Student: What are we starting from?

Tutor: A nanobody against a Bryopsida protein of the polyketide cyclase/dehydrase and lipid transport superfamily, possibly just one domain. Structures and outcomes here are all model predictions, with nothing measured.

Student: These are the sequences, numbered sequentially rather than by an antibody scheme.

Target: MGLEMGINLGAATEEEGWSGGVHVTLECPRDAAWKLFSDFGGLCKWKPAITVCDLVEGKDNEVGSVRYCRGTLPDSWVHEWLLVHDNENYLLKYRMEGNRFRFPEGVQGYVSQIQFHAAGKGKTSVDWTYSVQPVATQTYEQFPNFMTGFYLYNLNILQSAANTLPSSSRNTSCNLNCNKRCSTDHNSCLDSVKTFTS

Starting nanobody: QVQLVESGGGLVQPGRSLRLSCAASGYDVEYLYIAWYRQAPGKQRELVASIDLGGSTNYADSVKGRFTISRDNGKNTVYLQMNSLKPEDTAVYYCNVYFDDYWGQGTQVTVSS

Structure prediction before any mutation:
Amino acid sequence: MGLEMGINLGAATEEEGWSGGVHVTLECPRDAAWKLFSDFGGLCKWKPAITVCDLVEGKDNEVGSVRYCRGTLPDSWVHEWLLVHDNENYLLKYRMEGNRFRFPEGVQGYVSQIQFHAAGKGKTSVDWTYSVQPVATQTYEQFPNFMTGFYLYNLNILQSAANTLPSSSRNTSCNLNCNKRCSTDHNSCLDSVKTFTS
Amino acid sequence: QVQLVESGGGLVQPGRSLRLSCAASGYDVEYLYIAWYRQAPGKQRELVASIDLGGSTNYADSVKGRFTISRDNGKNTVYLQMNSLKPEDTAVYYCNVYFDDYWGQGTQVTVSS
């Protein structure tokens, strides 16, 4: 598995649009990861940076639905439009509109696609890609670095959430025995991250 | 879940230096986009400096030339070297994954005239 940083073409192709993404293997079941990610109105259930996630248009996971997402920072919010929701192929496609949630200023035309594949028992292969108009506040090299960091960080969170979400809703006493704060400081998270990119 | 712990703050005279540390656990700092923010009493939290995965840095205009952000992957730590400190640099300093909304207690920097 290699980390995809984006298109390395030339100055002329850079001005026509930027694209890139990551291809990684997660140590979690595909159906659990998909259930969390594909719940278009439920992003705040697993993504800590999002404290509000409301459907402002559409309902359920209907194509054309628009979600409003934000955290606690005053300038961080986004509208996202659901373009494809394919449960059969584990594929979600969406575009971002409005102010960018902690994204570099000036991001326009951002479209993203994520697809989950089976990669063995308890493992999921993920392709998460973007396309965007050139970002005036970024260089062609800076933007893929930002997106790679953003995607990998969120996939690490998704992996953890998917593993604490047993086949359905049994959340239960994990906190009591999983007060995994400082005392346990499991290297498992670090191992997961190294698996992502090494 | 990634955890970031700030340290290195203190009381210093104007013109002096401090180095803040942002120690990461639960994730390799090599793959993080880390930013330092600061918040003075009664003011909004503001971005001070950032370092991306490729090592590119960005600084607020008010600290350019005085502050340097760096990353030590071996210690899983990001640093903010603050030179030529001024009273207006007095604030609580936080490190954060640039695109996350989790904030610790931060570390207090006080520059007294």
């Amino acid at each position: 598995m290699g980390l995809e940083m984006g298109i390395n073409l030339g100055a002329a192709t850079e001005e026509e649009g930027w694209s890139g993404g990551v291809h990684v293997t997660l140590e979690c079941p595909r159906d659990a990861a998909w259930k969390l990610f594909s719940d278009f109105g439920g992003l705040c259930k697993w993504k800590p940076a999002i404290t509000v996630c409301d459907l402002v248009e559409g309902k359920d996971n209907e194509v054309g639905s628009v979600r409003y997402c934000r955290g606690t920072l005053p300038d961080s919010w986004v509208h996202e439009w659901l373009l494809v929701h394919d449960n059969e192929n584990y594929l979600l496609k969406y575009r971002m509109e409005g102010n960018r949630f902690r994204f570099p200023e000036g991001v326009q035309g951002y479209v993203s696609q994520i697809q989950f594949h089976a990669a063995g028992k308890g493992k999921t292969s993920v392709d998460w890609t973007y396309s965007v108009q050139p970002v005036a506040t970024q260089t062609y090299e800076q933007f893929p670095n930002f997106m790679t960091g953003f995607y990998l960080y969120n996939l690490n969170i998704l992996q953890s959430a998917a593993n604490t979400l047993p086949s359905s809703s049994r959340n239960t006493s994990c906190n009591l025995n999983c007060n995994k704060r400082c005392s346990t400081d499991h290297n498992s998270c670090l191992d997961s991250v190294k698996t992502f990119t090494s | 879940q990634v955890q970031l712990v700030e340290s290195g703050g203190g009381l210093v005279q104007p013109g002096r230096s401090l180095r803040l540390s942002c120690a990461a656990s639960g994730y390799d700092v090599e793959y993080l986009y880390i930013a330092w923010y600061r918040q003075a009493p009664g003011k909004q939290r503001e971005l001070v400096a950032s370092i991306d995965l490729g090592g590119s840095t960005n600084y607020a205009d008010s600290v350019k030339g005085r502050f340097t952000i760096s990353r030590d992957n071996g210690k899983n730590t990001v640093y903010l070297q603050m030179n030529s400190l001024k009273p207006e640099d007095t604030a609580v300093y936080y490190c954060n994954v640039y695109f996350d909304d989790y904030w610790g207690q931060g570390t207090q920097v006080t520059v007294s005239s």

How does the nanobody sit?

Tutor: It lies against a target helix. In CDR3, F99 covers the target's F146, G149, F150 and Y153, D100 hydrogen-bonds to Y153, and D101 reaches the loop around T72. CDR1's Y27 and L32 also rest on Y153, and Y33 on F146.

Student: What happens with G to Y at position 26, L to T at 53 and D to I at 100?

Tutor: The variant is predicted to bind worse than the reference, our best design so far. I100 cannot make aspartate's hydrogen bond to target Y153, and the backbone bond to target R102 goes too. T53 only grazes the helix, and Y26 finds no steady partner.

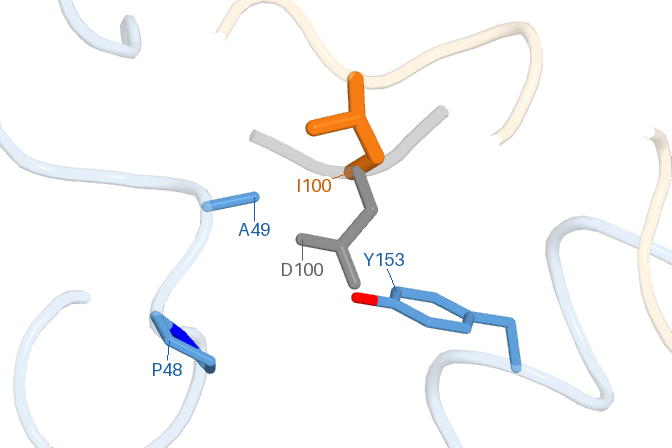
D to I at position 100 near target A49 and Y153, with the old side chain gray, the new orange and the target blue. Dashes in these pictures mark polar contacts in a single prediction; some don't hold up in repeat predictions, and the text doesn't count them.

Student: And Y to Q at position 31, F to K at 99 and D to Y at 100?

Tutor: It underperforms badly in silico, with no reliable pose. Putting charged lysine where a ring covered a largely nonpolar patch is a plausible cause.

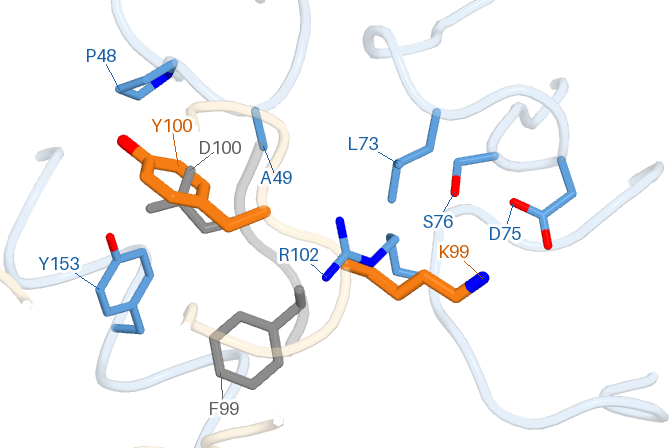
F to K at position 99 and D to Y at 100, overlaid on the earlier pose near target R102 and Y153.

Student: What about Y to L at position 27, Y to F at 31 and D to S at 52?

Tutor: That is expected to reduce affinity. F31 gains packing against target L152 and V193, but binder positions 27 and 32 both let go of Y153, which may cost more.

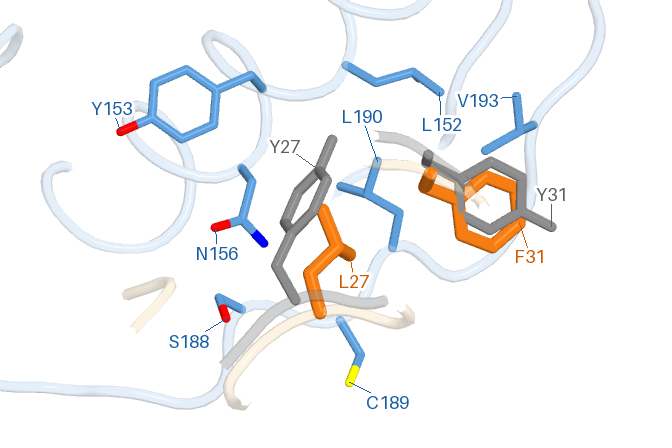
Y to L at position 27 and Y to F at 31, near target L152, Y153 and N156.

Student: Y to N at position 31, G to K at 54 and D to E at 100?

Tutor: Predicted binding is worse. E100 preserves aspartate's hydrogen bonds and K54 settles against target N145, but N31 has no steady contact and binder Y27 comes off Y153.

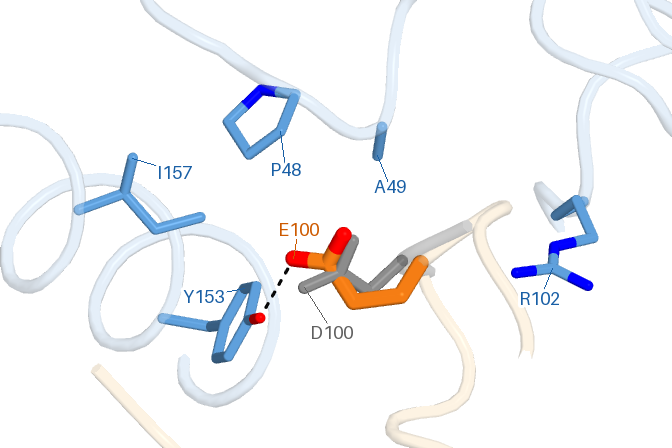
D to E at position 100, near target R102 and Y153.

Student: How about Y to R at position 31, L to R at 53 and F to D at 99?

Tutor: This is predicted to bind far worse, and no dependable pose emerges. All three add charge along the helix, and burying aspartate among the target's aromatic rings is probably costly.

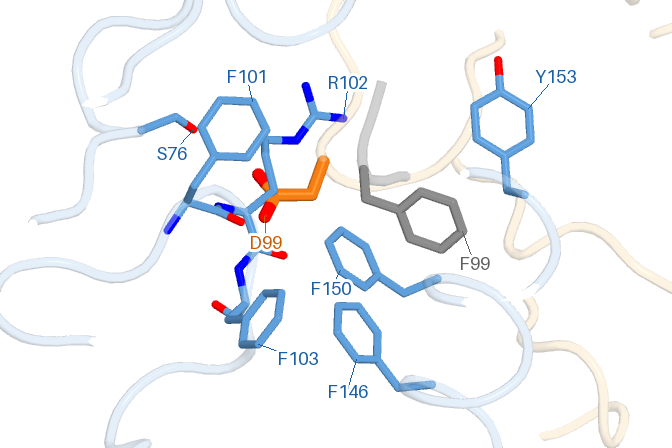
F to D at position 99, overlaid on the earlier pose near target F146, F150 and Y153.

Student: And E to R at position 30, Y to L at 31 and F to Y at 99?

Tutor: It outperforms in silico and becomes the reference, with all three mutations kept. Y99 retains phenylalanine's packing and adds hydrogen bonds to the backbone of target G149 and F150. L31 brushes the helix and R30 has no steady partner. The hydroxyl may help, but it is not tested alone.

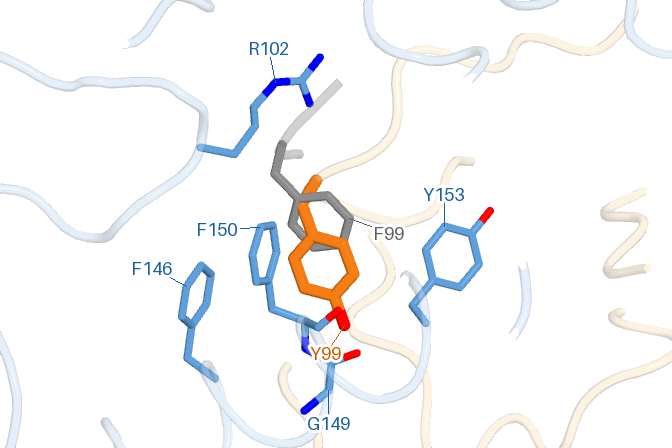
F to Y at position 99, near target F146, G149, F150 and Y153.

Student: What of Y to T at position 27, Y to F at 99 and Y to N at 102?

Tutor: These are expected to reduce affinity. F99 gives up those backbone bonds, and small T27 loses the ring's contact with target Y153 and N156. Binder V2 and L32 also leave Y153 as the pose moves.

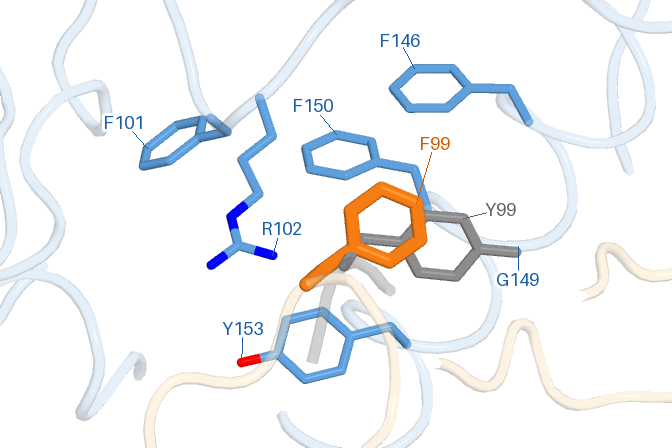
Y to F at position 99, near target G149, F150 and Y153.

Student: D to P at position 28, G to S at 54 and Y to R at 98?

Tutor: Predicted affinity is about unchanged, so the reference stays. R98 trades packing on target F146 for added backbone hydrogen bonds at target R102 and F103, while Y99 loses its bonds to the helix. These changes may cancel.

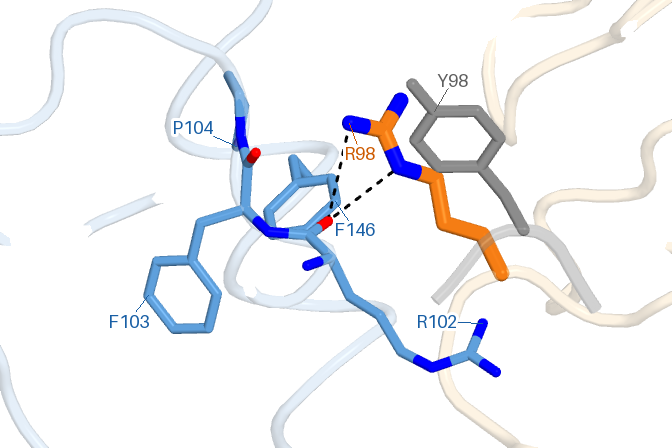
Y to R at position 98 near target R102, F103 and F146, with the old binder overlaid on the new pose.

Student: And D to P at position 28 and Y to R at 98, with L to M at 53?

Tutor: This combination is expected to enhance affinity and becomes the reference. Flexible M53 lies against target T148 and G149, as leucine did. P28 and R98 only skim the target, and Y99 again loses its backbone bonds, so contacts don't explain the gain. Compared with the previous variant, either adding M53 or keeping G54 could matter.

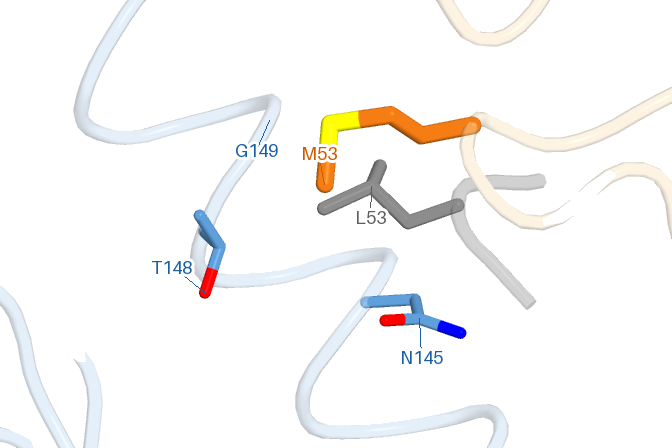
L to M at position 53, near target T148 and G149.

Student: What about L to I at position 31, Y to F at 33 and D to S at 101?

Tutor: It is predicted to bind much worse. I31 still touches lightly and F33 still meets target F146. In the reference, however, D101 forms a salt bridge with target R102. Neutral serine offers only hydrogen bonds, so the lost charge pairing is a likely contributor.

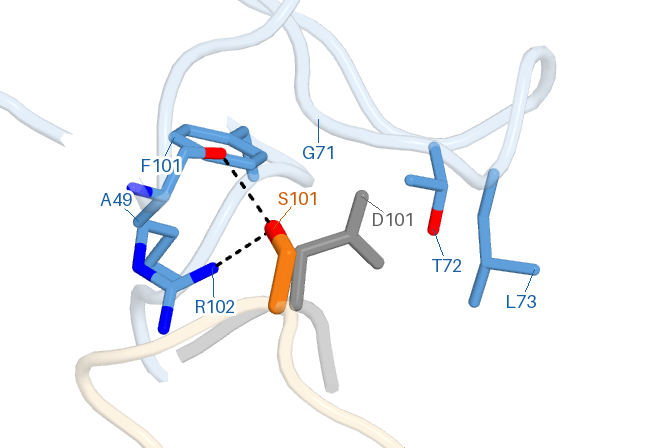
D to S at position 101, near target A49, G71 and R102.

Student: Y to F at position 27, L to S at 32 and D to E at 100?

Tutor: The variant underperforms by a wide margin in silico. E100 keeps aspartate's contacts. F27 lacks the hydroxyl for the reference's bond to the target's Y153 backbone and leaves N156, while S32 hardly reaches Y153. That suggests a looser grip around this tyrosine.

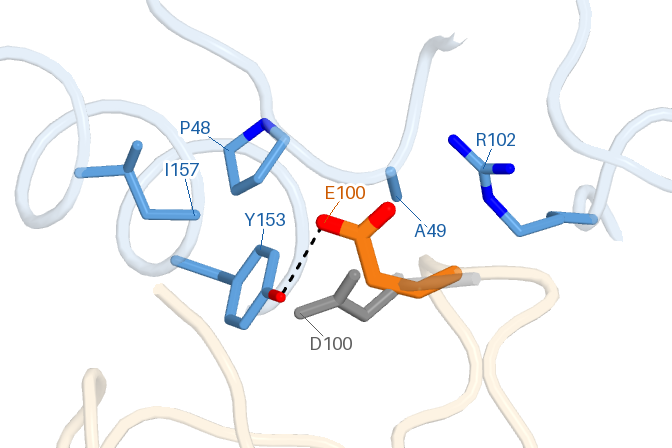
D to E at position 100, near target A49 and Y153.

Student: And L to N at position 31, L to P at 32 and S to R at 56?

Tutor: Expect a large drop in predicted affinity. The pose shifts, and binder positions 2, 27 and 32 all lose their packing on target Y153. Proline may distort CDR1, and N31 and R56 offer little contact in return.

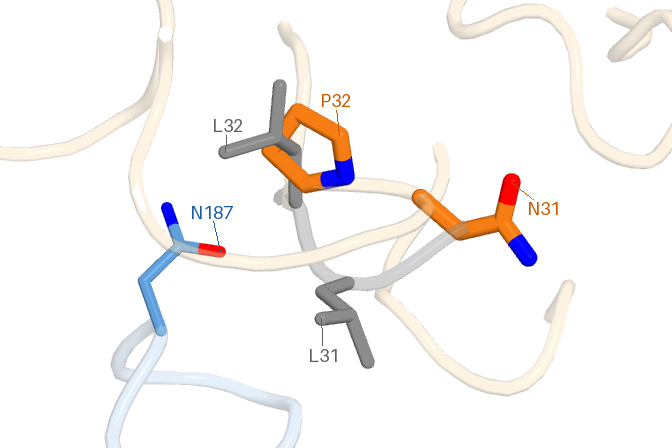
L to N at position 31 and L to P at 32 near target N187, with the old binder overlaid on the new pose.

Student: How about Y to H at position 27, P to N at 28 and Y to K at 99?

Tutor: Binding is predicted to be far worse, with no trustworthy pose. Both tyrosines sat against target Y153, and the more polar replacements presumably cover it poorly.

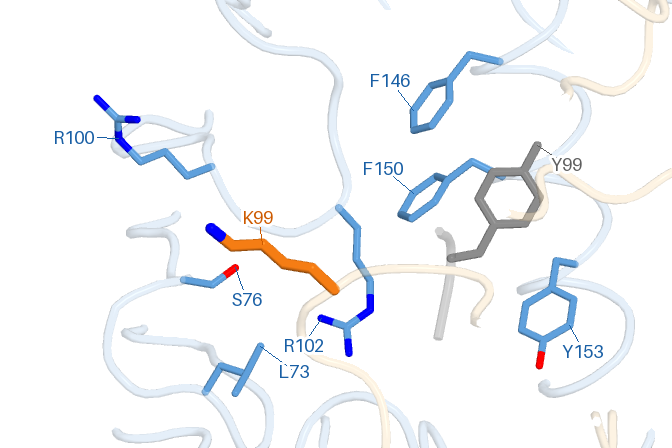
Y to K at position 99, overlaid on the earlier pose near target F146, F150 and Y153.

Student: Y to T at position 27, Y to I at 99 and D to I at 100?

Tutor: These are expected to reduce affinity sharply. I99 touches the same helix residues as tyrosine, but T27 and I100 both forfeit hydrogen bonds to target Y153. Nonpolar contact alone seems insufficient.

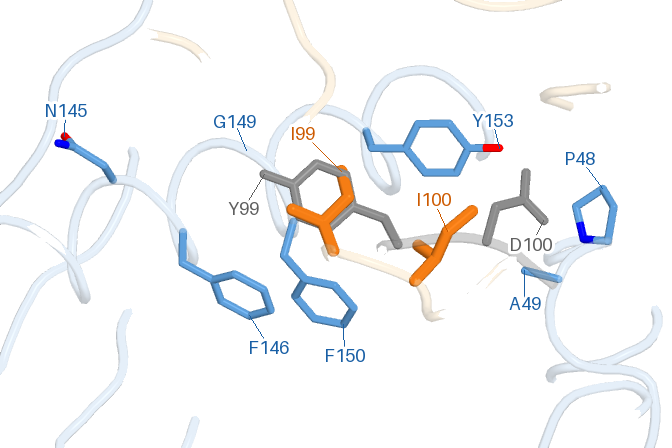
Y to I at position 99 and D to I at 100, near target A49, F146 and Y153.

Student: What about Y to L at position 33, D to N at 52 and D to T at 100?

Tutor: It underperforms severely in silico and cannot be placed with confidence. D52 had no steady contact, so losing the ring against target F146 or the carboxylate beside Y153 is the likelier cause.

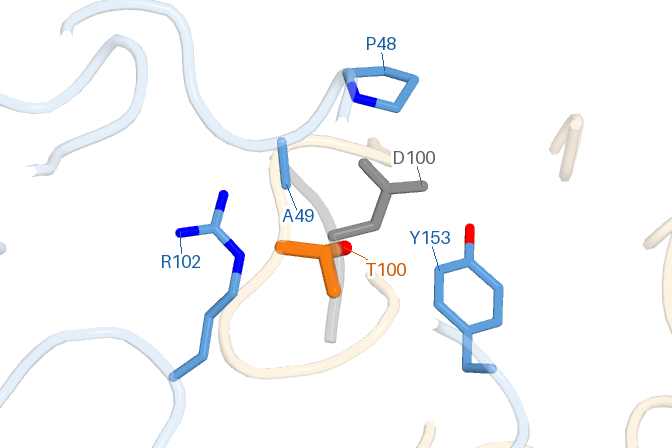
D to T at position 100, overlaid on the earlier pose near target A49 and Y153.

Student: And R to K at position 30, S to I at 56 and Y to S at 99?

Tutor: This is predicted to bind far worse, again without a credible pose. Positions 30 and 56 had no steady partners, which points toward serine being too small to cover the target helix.

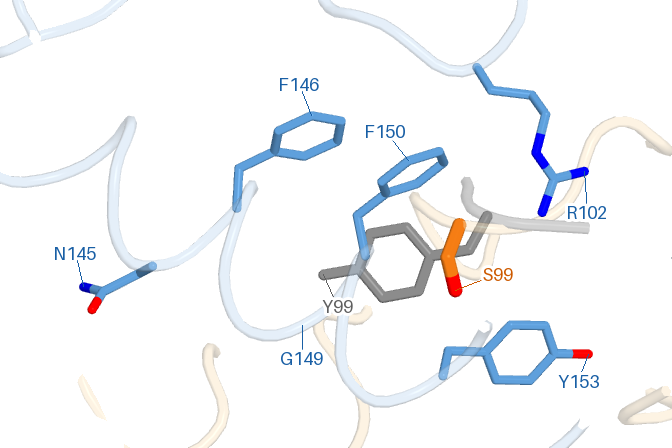
Y to S at position 99, near target F146, G149, F150 and Y153.

Student: Which design is best overall?

Tutor: The one carrying P28, R30, L31, M53, R98 and Y99. It is predicted to bind far better than the start, with a confidently modelled interface.

Final nanobody: QVQLVESGGGLVQPGRSLRLSCAASGYPVRLLYIAWYRQAPGKQRELVASIDMGGSTNYADSVKGRFTISRDNGKNTVYLQMNSLKPEDTAVYYCNVRYDDYWGQGTQVTVSS

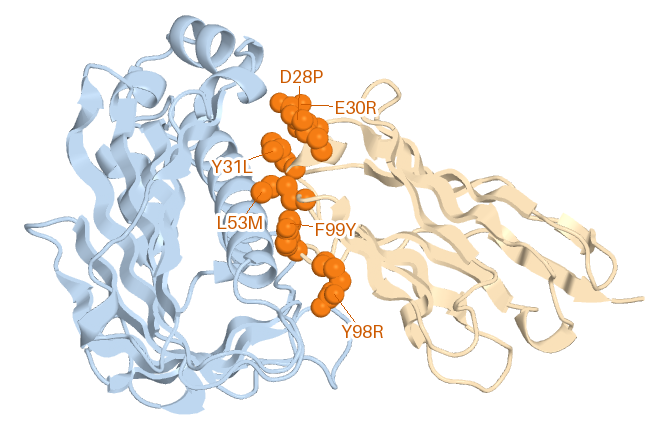
The final complex, with the target pale blue, the binder pale orange and side chains that differ from the start as orange spheres.

Student: So what does this target want?

Tutor: The predictions favor an aromatic ring at binder position 99, tyrosine in the best design, over target F146, G149, F150 and Y153. They favor surrounding Y153 with Y27, nonpolar L32 and hydrogen-bonding D100, and pairing acidic D101 with target R102. Y33 on F146 and nonpolar M53 against T148 and G149 complete the interface.

Mutations always come in groups, so individual credit is uncertain. Still, the predictions argue against charged or small residues at 99, replacing Y27 or D100, serine or proline at 32, and removing the charge at 101.